# Substitutions in a nanobody designed against a bacterial metallopeptidase family protein

The target was a bacterial metallopeptidase family protein: MIISRSVFERLVVQALDDLPEEFLAALDNVDVVIEREPTREQRLAAGVGGGTLFGLYEGVPQTEREGYGFVLPDKITIFKGPIMRYARTHAEIREIVRDTVIHELAHHFGISDERLRELGRY

The starting nanobody, numbered sequentially along its chain, was: QLQLVESGGGLVQAGGSLRLSCTASGSSYAMGWFRQGPGKEREFVAVIAVITGNTYYVDSVKGRFTISRDNAKNTLYLQMNSLKSEDTAVYYCAAFVYRGGDEELYWGKGTRVTVSS

Co-folded model of the target and the binder:
């Protein structure tokens, strides 16, 4: 399936709108970004080696924009390439994105796998 | 290259309102407004995250300025109400582009806002 960046972005937004309340609240202080492919550094940080990486929570990088009096919050990067190679429908894209964001937020904020199973995500 | 085109600047009396617009030629993960007053450094005004819709403001404009974005048109807006003389500046549209773990910041040419007393 071939999907433009803007269509993929819309599917990501839709997936975020369907998150359970506690994860929606966590996104008040976490931004979401889209990249085509993970870098080698991102794969190493995630510990996946040659495996598939759909998304990654990353802390705020030090940048020269701090000199302007503003620092962006932490972010979850969603990787379009890996997701598009796996998914076959728009619904599958939304499901993968939702589950990826839940997983990244849960592990970052210490939400247990037991709690995730109660929510029906794992 | 990402291109940013601002419009809407002008002369306005203190207490008045003005709306700035910025159209982007490509994707970014956040867009914002920065300003540079006479003899001052460029400073942050407001930013909106493209995907989450989260908004961020410098304290001096909170409650007076509203940042928003039209996703379909890829157009950024800044509604400026209750304008003060200290708001006089060149306002720059900015886009935050995320490339392979690094962030890049792109700037428009700026639009001038003058607030008369």
């Amino acid at each position: 399936m071939i999907i433009s960046r803007s269509v993929f972005e819309r599917l990501v937004v839709q997936a975020l709108d369907d998150l359970p309340e506690e994860f929606l609240a966590a996104l008040d202080n976490v931004d979401v970004v889209i990249e085509r492919e993970p870098t080698r550094e991102q794969r190493l940080a995630a510990g996946v080696g040659g495996g598939t990486l759909f998304g990654l929570y990353e802390g705020v990088p030090q940048t020269e924009r701090e000199g302007y009096g503003f620092v962006l919050p932490d972010k979850i990067t969603i990787f379009k390439g890996p997701i598009m190679r796996y998914a076959r429908t728009h619904a599958e894209i939304r499901e993968i994105v939702r589950d990826t964001v839940i997983h990244e937020l849960a592990h970052h904020f210490g939400i247990s796998d037991e709690r995730l199973r109660e929510l029906g995500r794992y | 290259q990402l291109q940013l085109v601002e419009s809407g600047g002008g002369l306005v009396q203190a207490g008045g309102s003005l709306r700035l617009s910025c159209t982007a030629s490509g994707s970014s993960y956040a867009m914002g407004w920065f300003r540079q007053g006479p003899g001052k450094e460029r400073e942050f005004v407001a930013v909106i995250a493209v995907i989450t819709g989260n908004t961020y403001y410098v304290d001096s404009v909170k409650g007076r300025f509203t940042i928003s974005r039209d996703n379909a048109k890829n157009t950024l807006y800044l509604q400026m109400n209750s304008l003060k003389s200290e708001d006089t500046a060149v306002y720059y549209c900015a886009a935050f582009v995320y490339r392979g773990g690094d962030e890049e910041l792109y700037w428009g040419k700026g639009t001038r806002v003058t607030v008369s007393s």

All structures and binding effects described here were computed, and nothing was measured.

Variant 1. Y29→L, in the nanobody's CDR1 loop, was predicted to bind worse than the starting design. The tyrosine had rested against two hydrophobic target residues, V33 and L72. With leucine the complex could not be modelled reliably, so there were no new contacts to compare. The starting design remained the current lead.

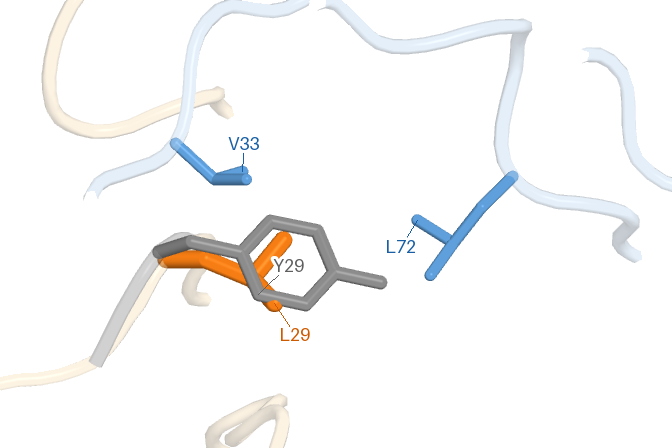
Y29→L beside target V33 and L72, with the old side chain in gray, the new one in orange and target residues in blue. Here and below, any dashes link polar atoms that lie close in one sampled model; the text follows the consensus of the predictions, so the two can differ.

Variant 2. F96→W, near the start of CDR3, left predicted affinity essentially unchanged. Phenylalanine had lain against target F70 and L72, and tryptophan met the same pair. This hydrophobic patch apparently accepted either aromatic ring without rewarding the larger one, and F96 was kept.

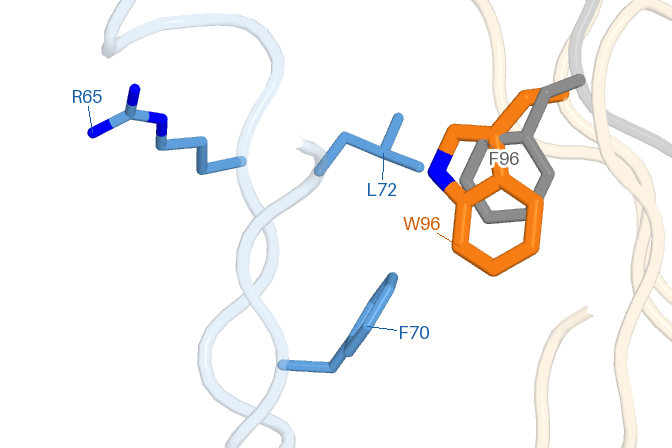
F96→W with target R65, F70 and L72.

Variant 3. With T52→L in CDR2, the design ranked lower. Threonine had touched target D31 and V32 and formed a hydrogen bond to D31. Leucine is bulkier and has no hydroxyl, which may have suited the neighbourhood of an aspartate poorly, but the binding geometry was too uncertain to confirm this.

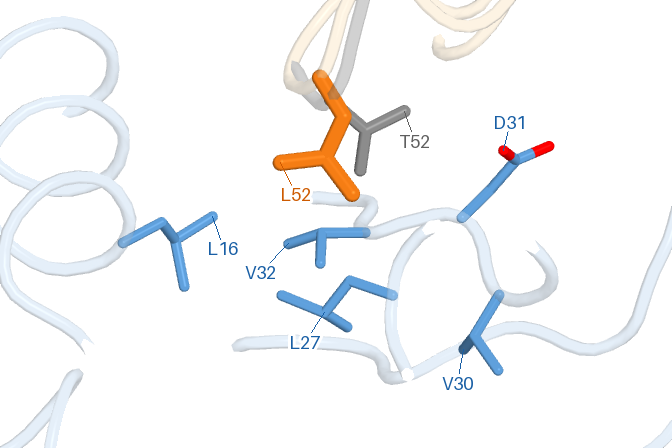
T52→L with target L16, L27, V30, D31 and V32.

Variant 4. Y29→H was predicted to strengthen binding. Histidine kept the contact with target V33 but no longer reached L72. Elsewhere, binder T52 lost its hydrogen bond to target D31, and binder Y98 lost contact with target E35. These losses did not explain the gain, although they showed that position 29 need not span both hydrophobic residues. This variant became the current lead.

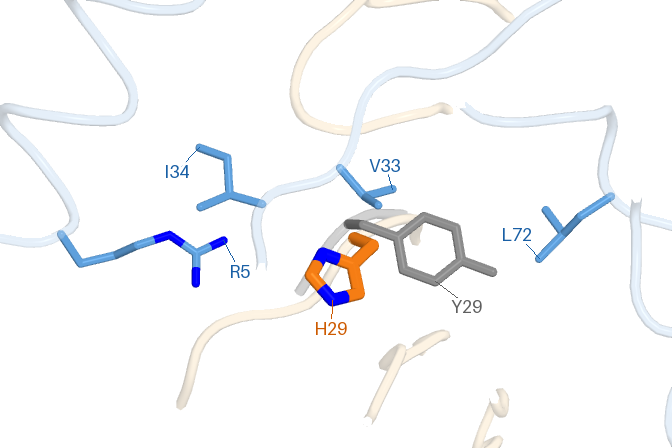
Y29→H with target R5, V33, I34 and L72.

Variant 5. H29→L + L105→I, changing CDR1 and the end of CDR3, ranked far lower than the current lead. Leucine at 29 still touched target V33, but isoleucine at 105 did not maintain the contact that leucine had made with target Y68. Binder Y98 also came away from target V33, while binder T52 regained its hydrogen bond to target D31. Reduced hydrophobic contact was a plausible cause, though neither substitution could be blamed alone.

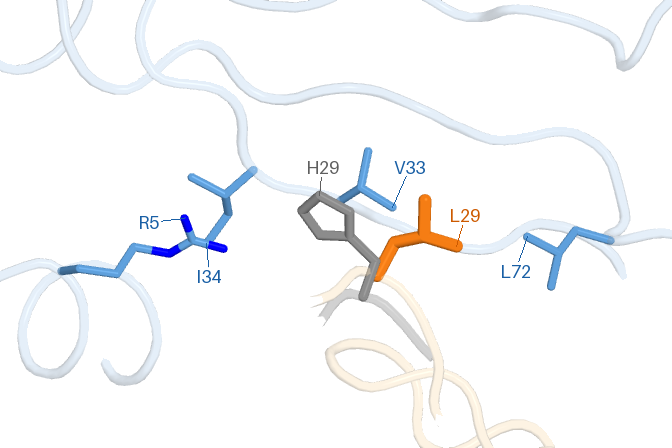
H29→L with target R5, V33, I34 and L72.

Variant 6. Predicted affinity decreased sharply with T52→H. Histidine preserved threonine's contacts with target D31 and V32 and added hydrogen bonds to the target backbone at V30 and V32. Nearby, however, binder N54 lost its hydrogen bond to target D31. The ring may have crowded this CDR2 turn at a cost that its new bonds could not repay.

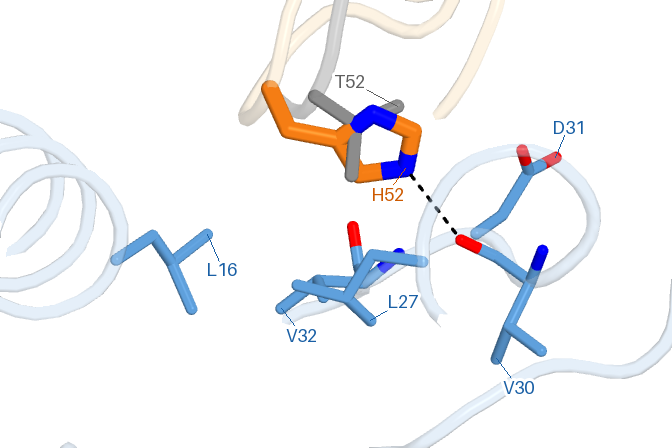
T52→H among target L16, L27, V30, D31 and V32.

Variant 7. The CDR3 pair G100→R + L105→T was predicted to weaken binding. Arginine, like the glycine before it, only grazed target E35 and T39, and its positive charge produced no salt bridge. The smaller, more polar threonine gave up leucine's contact with target Y68. That loss echoed variant 5 and seemed the likelier cause, but position 105 had not been changed on its own.

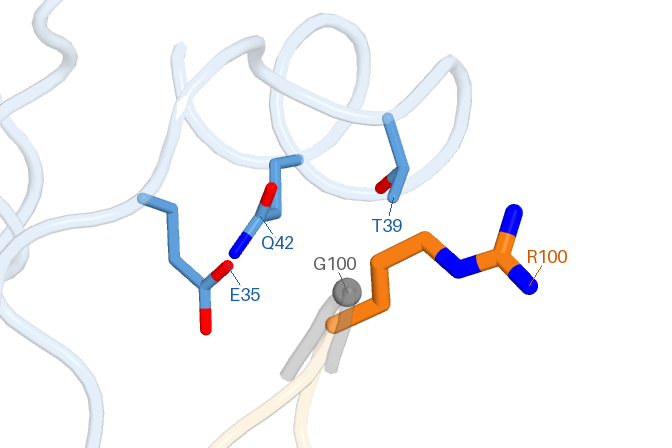
G100→R with target E35, T39 and Q42.

Variant 8. Y56→N + G100→D, at the edge of CDR2 and within CDR3, ranked lower. Tyrosine had done two jobs, hydrogen bonding to target D31 and laying its ring against F70 and P73, and the shorter asparagine did neither. Aspartate at 100 remained at the fringe of target E35 and T39. Binder F44 also lost its backbone hydrogen bond with target Y68, and binder N54 its bond to target D31. The contacts pointed toward the missing tyrosine, although an added acid near target E35 could have contributed.

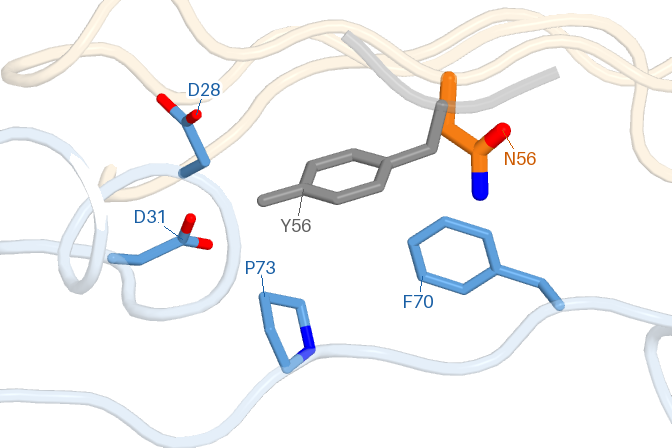
Y56→N with target D28, D31, F70 and P73.

Variant 9. The combination H29→M + T52→L was predicted to bind much worse. In the current lead, histidine touched target V33, and threonine touched D31 and V32 on the same target strand. No dependable placement emerged for the variant, so contacts offered no explanation. T52→L alone had left the same uncertainty, which made it a suspect without clearing the methionine.

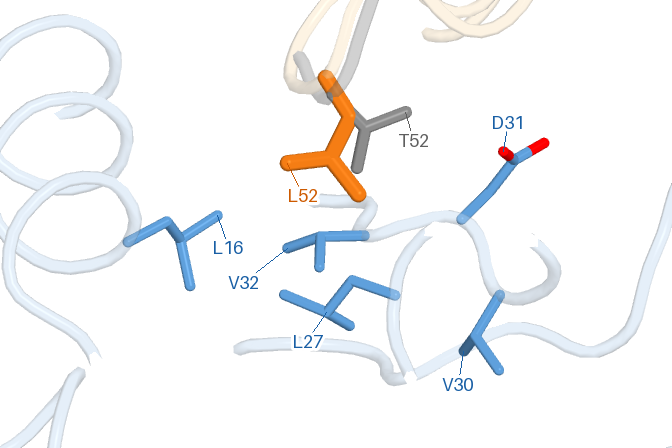
T52→L beside target L16, L27, V30, D31 and V32.

Variant 10. Predicted affinity decreased with A49→Y + G100→K, in CDR2 and CDR3. Alanine had touched only target D31, whereas tyrosine also reached L72 and P73. Lysine merely brushed target T39. Binder T52 recovered its hydrogen bond to target D31, but the backbone bond between binder F44 and target Y68 disappeared, as did the contacts of binder N54 with target D28 and binder F96 with target L72. The large ring may have gained its contacts at its neighbours' expense, though its effect was not isolated.

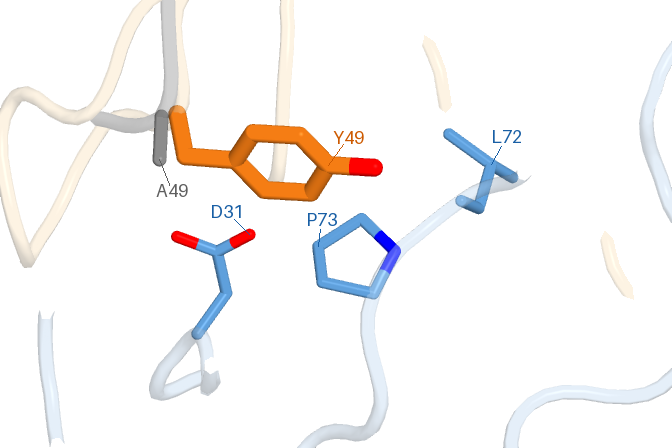
A49→Y with target D31, L72 and P73.

Variant 11. A49→V on its own ranked far lower. Valine sat against target D31 just as alanine had, and nothing changed elsewhere, so the contacts did not account for the drop. One possibility was that valine's branch at the beta carbon placed bulk too close to the backbone.

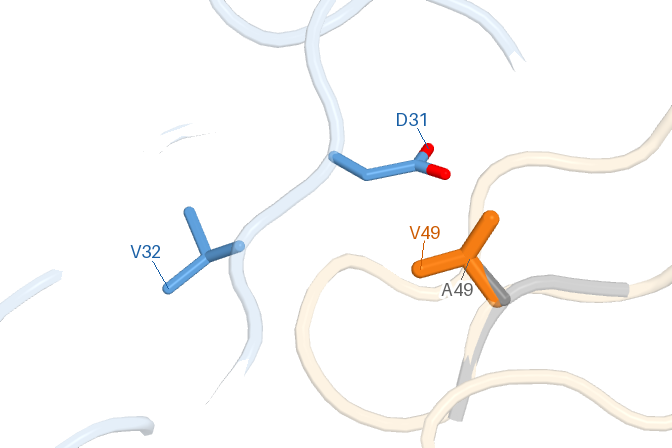
A49→V with target D31 and V32.

Variant 12. With Y98→Q in CDR3, predicted affinity increased. Tyrosine had leaned on target V33, L72 and K75 without hydrogen bonding. Glutamine let go of L72, kept the other two, and formed hydrogen bonds to target E35, K75 and T77. Its amide can both donate and accept, which probably suited this cluster of acid, amine and hydroxyl groups. Binder E103 gained a salt bridge with target K75 and binder F44 reached target G69, while binder Y56 left target P73. The variant, carrying H29 and Q98, became the current lead.

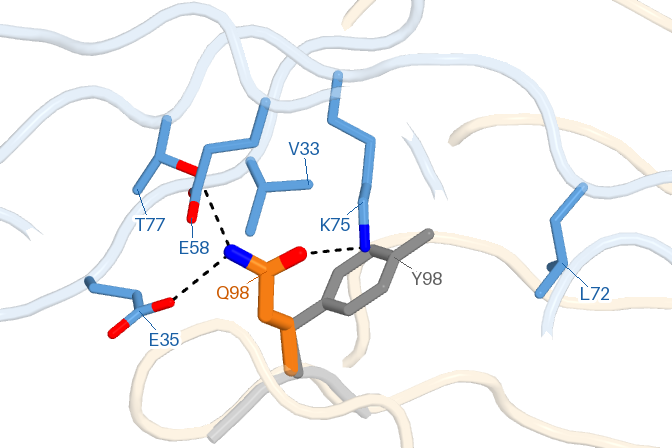
Y98→Q with target V33, E35, L72, K75 and T77.

Variant 13. T52→I + N54→F, both in CDR2, was predicted to weaken binding greatly. Asparagine had hydrogen bonded to the target backbone at L27, D28 and V30, and also to D31. Phenylalanine could make none of those bonds and simply lay against target D31 and P73. Isoleucine added target L27 to threonine's contacts. Further away, binder R42 and F44 lost interactions with target Y68 and G69, including the backbone bond. Removing the asparagine's network probably mattered, although the two substitutions were not separated.

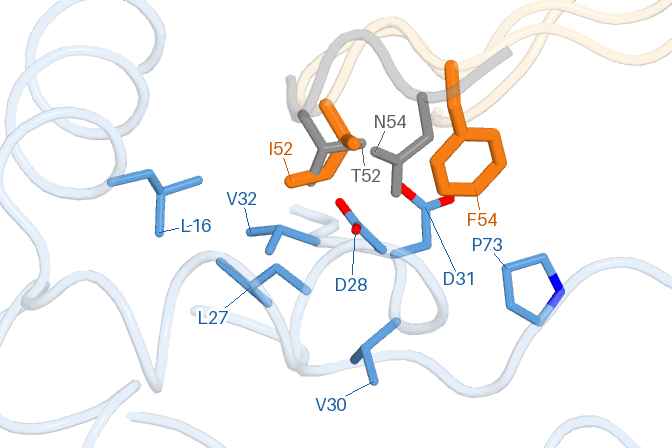
T52→I + N54→F with target L27, D28, V30, D31, V32 and P73.

Variant 14. V47→Q + G101→R, in the framework just before CDR2 and in CDR3, ranked lower. Glutamine retained valine's contact with target F70 and added a hydrogen bond to the backbone of V71. Arginine exchanged glycine's backbone bond to target E35 for a salt bridge with E41. The nanobody shifted on the target, gaining some contacts while its R42 and F44 lost their hold on target Y68 and G69. The new polar interactions apparently did not compensate for those displaced.

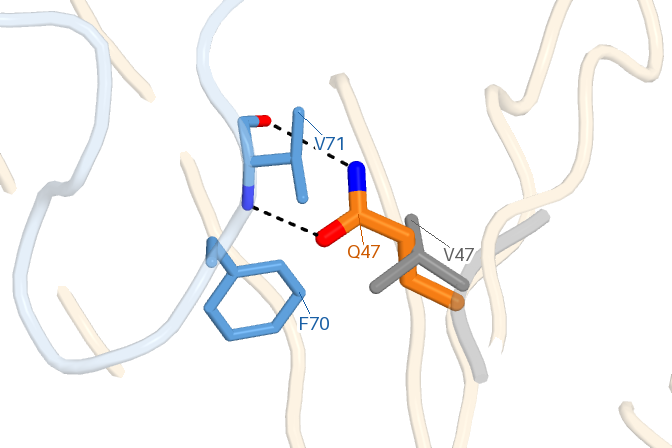
V47→Q with target F70 and V71.

Variant 15. The single substitution G101→H was predicted to bind much worse. Glycine's backbone hydrogen bond to target E35 vanished, and histidine made only a glancing contact with target E58. Binder F44, I51 and F96 lost contact with target G69, I34 and F70, respectively, though binder Y56 regained target P73. Both replacements at 101 had broken the bond to E35, suggesting that the loop needed glycine's small size or backbone freedom.

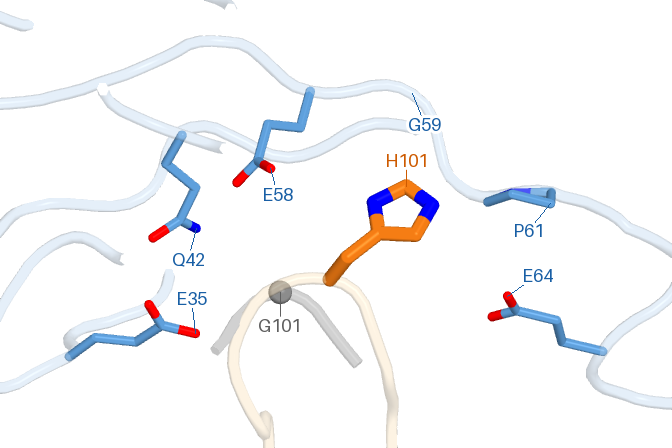
G101→H with target E35, Q42, E58, G59, P61 and E64.

Variant 16. A49→L + D102→E, in CDR2 and CDR3, ranked higher. Leucine touched target D31 as alanine had, and neither acid at 102 engaged the target consistently. Around target D31, binder H29 gained a hydrogen bond, while binder N54 and Y56 lost theirs and T52 lost contact. Binder Q98 and E103 settled against target E35 and L72, respectively. Leucine branches further from the backbone than valine and may have been easier to accommodate, but the gain could not be assigned to either substitution. Both were carried into the current lead.

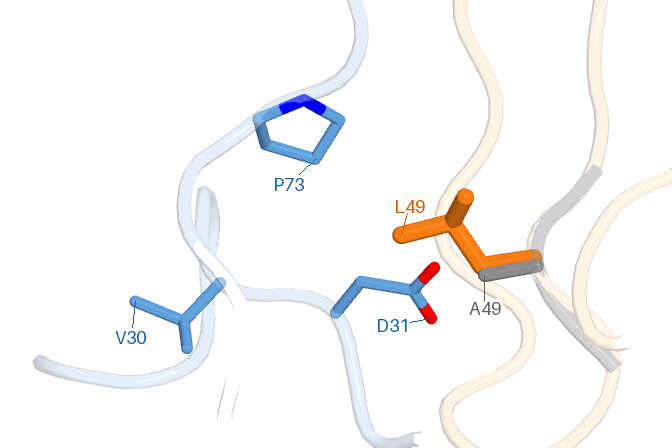
A49→L with target V30, D31 and P73.

Variant 17. Predicted affinity decreased steeply with F96→L + R99→G in CDR3. Leucine touched target Y68 and F70, where phenylalanine had covered F70 and L72. Glycine lost the backbone hydrogen bond that arginine had made to target E35, perhaps because the loop became more flexible. Despite a few new contacts elsewhere, binder R42 and F44 lost their interactions with target Y68, and binder Y56 left target F70. Either the missing ring or a looser loop could have been responsible.

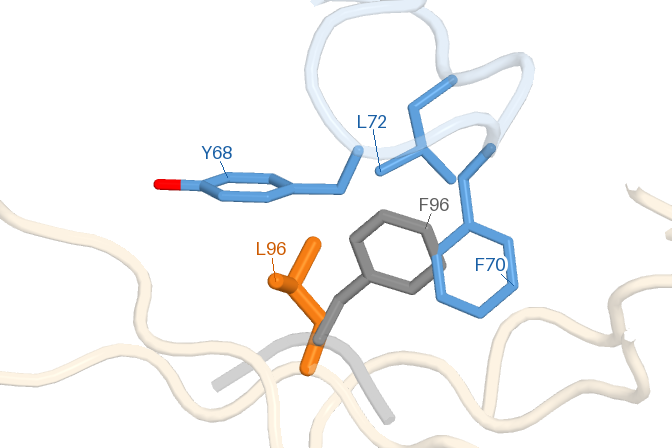
F96→L with target Y68, F70 and L72.

Variant 18. E103→Y, in CDR3, ranked far lower. Glutamate had rested against target L72. Tyrosine kept that contact, reached target E64 and K75, and made a backbone hydrogen bond to E64. Binder T52 and G101 also gained interactions, but binder N54 lost its bond to the backbone of target D28, and binder Q98 came off target V33. Those losses, or removing a negative charge near target K75, may have outweighed the additions, though the contacts did not clearly explain so large a drop.

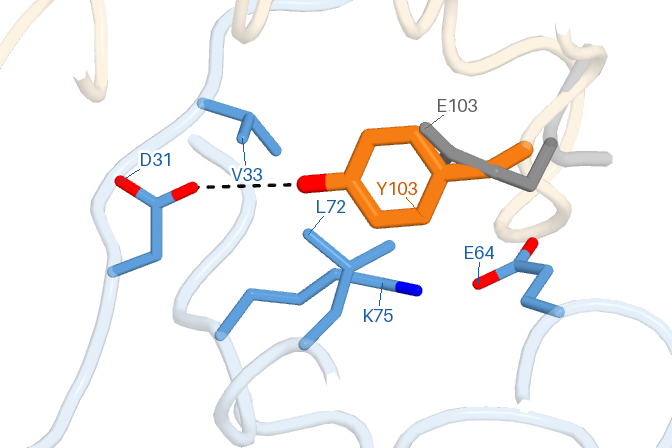
E103→Y with target D31, V33, E64, L72 and K75.

The best design overall was variant 16, which carried Y29→H + A49→L + Y98→Q + D102→E. It ranked far higher than the starting nanobody, and its interface was predicted with confidence.

Its sequence was: QLQLVESGGGLVQAGGSLRLSCTASGSSHAMGWFRQGPGKEREFVAVILVITGNTYYVDSVKGRFTISRDNAKNTLYLQMNSLKSEDTAVYYCAAFVQRGGEEELYWGKGTRVTVSS

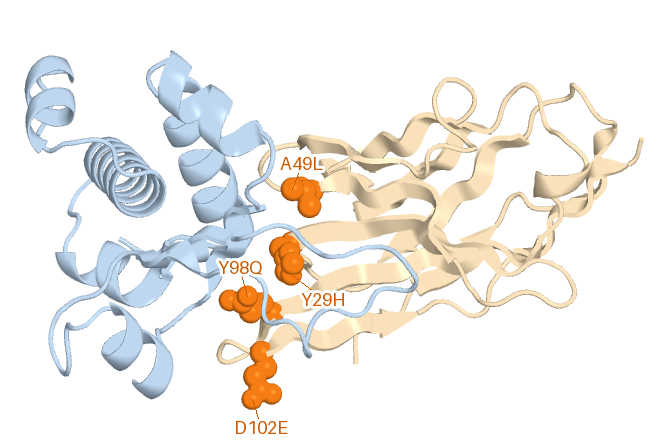
The whole final complex, with the target in pale blue, the binder in pale orange and side chains that differ from the start as orange spheres.

Along the target's strands and the adjoining turn, the predictions favored well-placed polar groups. Histidine at binder position 29 covered target V33 and hydrogen bonded to D31. Glutamine at 98 linked target E35, K75 and T77, while the backbone of binder R99, G100 and G101 also bonded to target E35. In CDR2, the favored arrangement had a compact threonine at 52 against target V32, an asparagine at 54 bonding to the target backbone at L27 and D28, and leucine at 49, tested only together with E102. Binder I51 lay against target E9, V32 and I34 but was never varied.

On the target loop from Y68 to L72, the predictions favored aromatic and hydrophobic partners. Binder V47, Y56 and F96 gathered around target F70, with tryptophan an equal alternative at 96 in the starting design. Framework F34, R42 and W107 met target Y68, and binder F44 held its backbone through a hydrogen bond that several lower-ranked variants lost.

The predictions disfavored leucine at binder position 29, valine at 49, larger residues at 52, replacement of glycine at 101 and tyrosine at 103. Paired substitutions also argued, less directly, against giving up binder N54, Y56, L105 or the ring at 96. Extra contacts alone were a poor guide, since several larger side chains reached more of the target while existing interactions were lost and predicted affinity fell.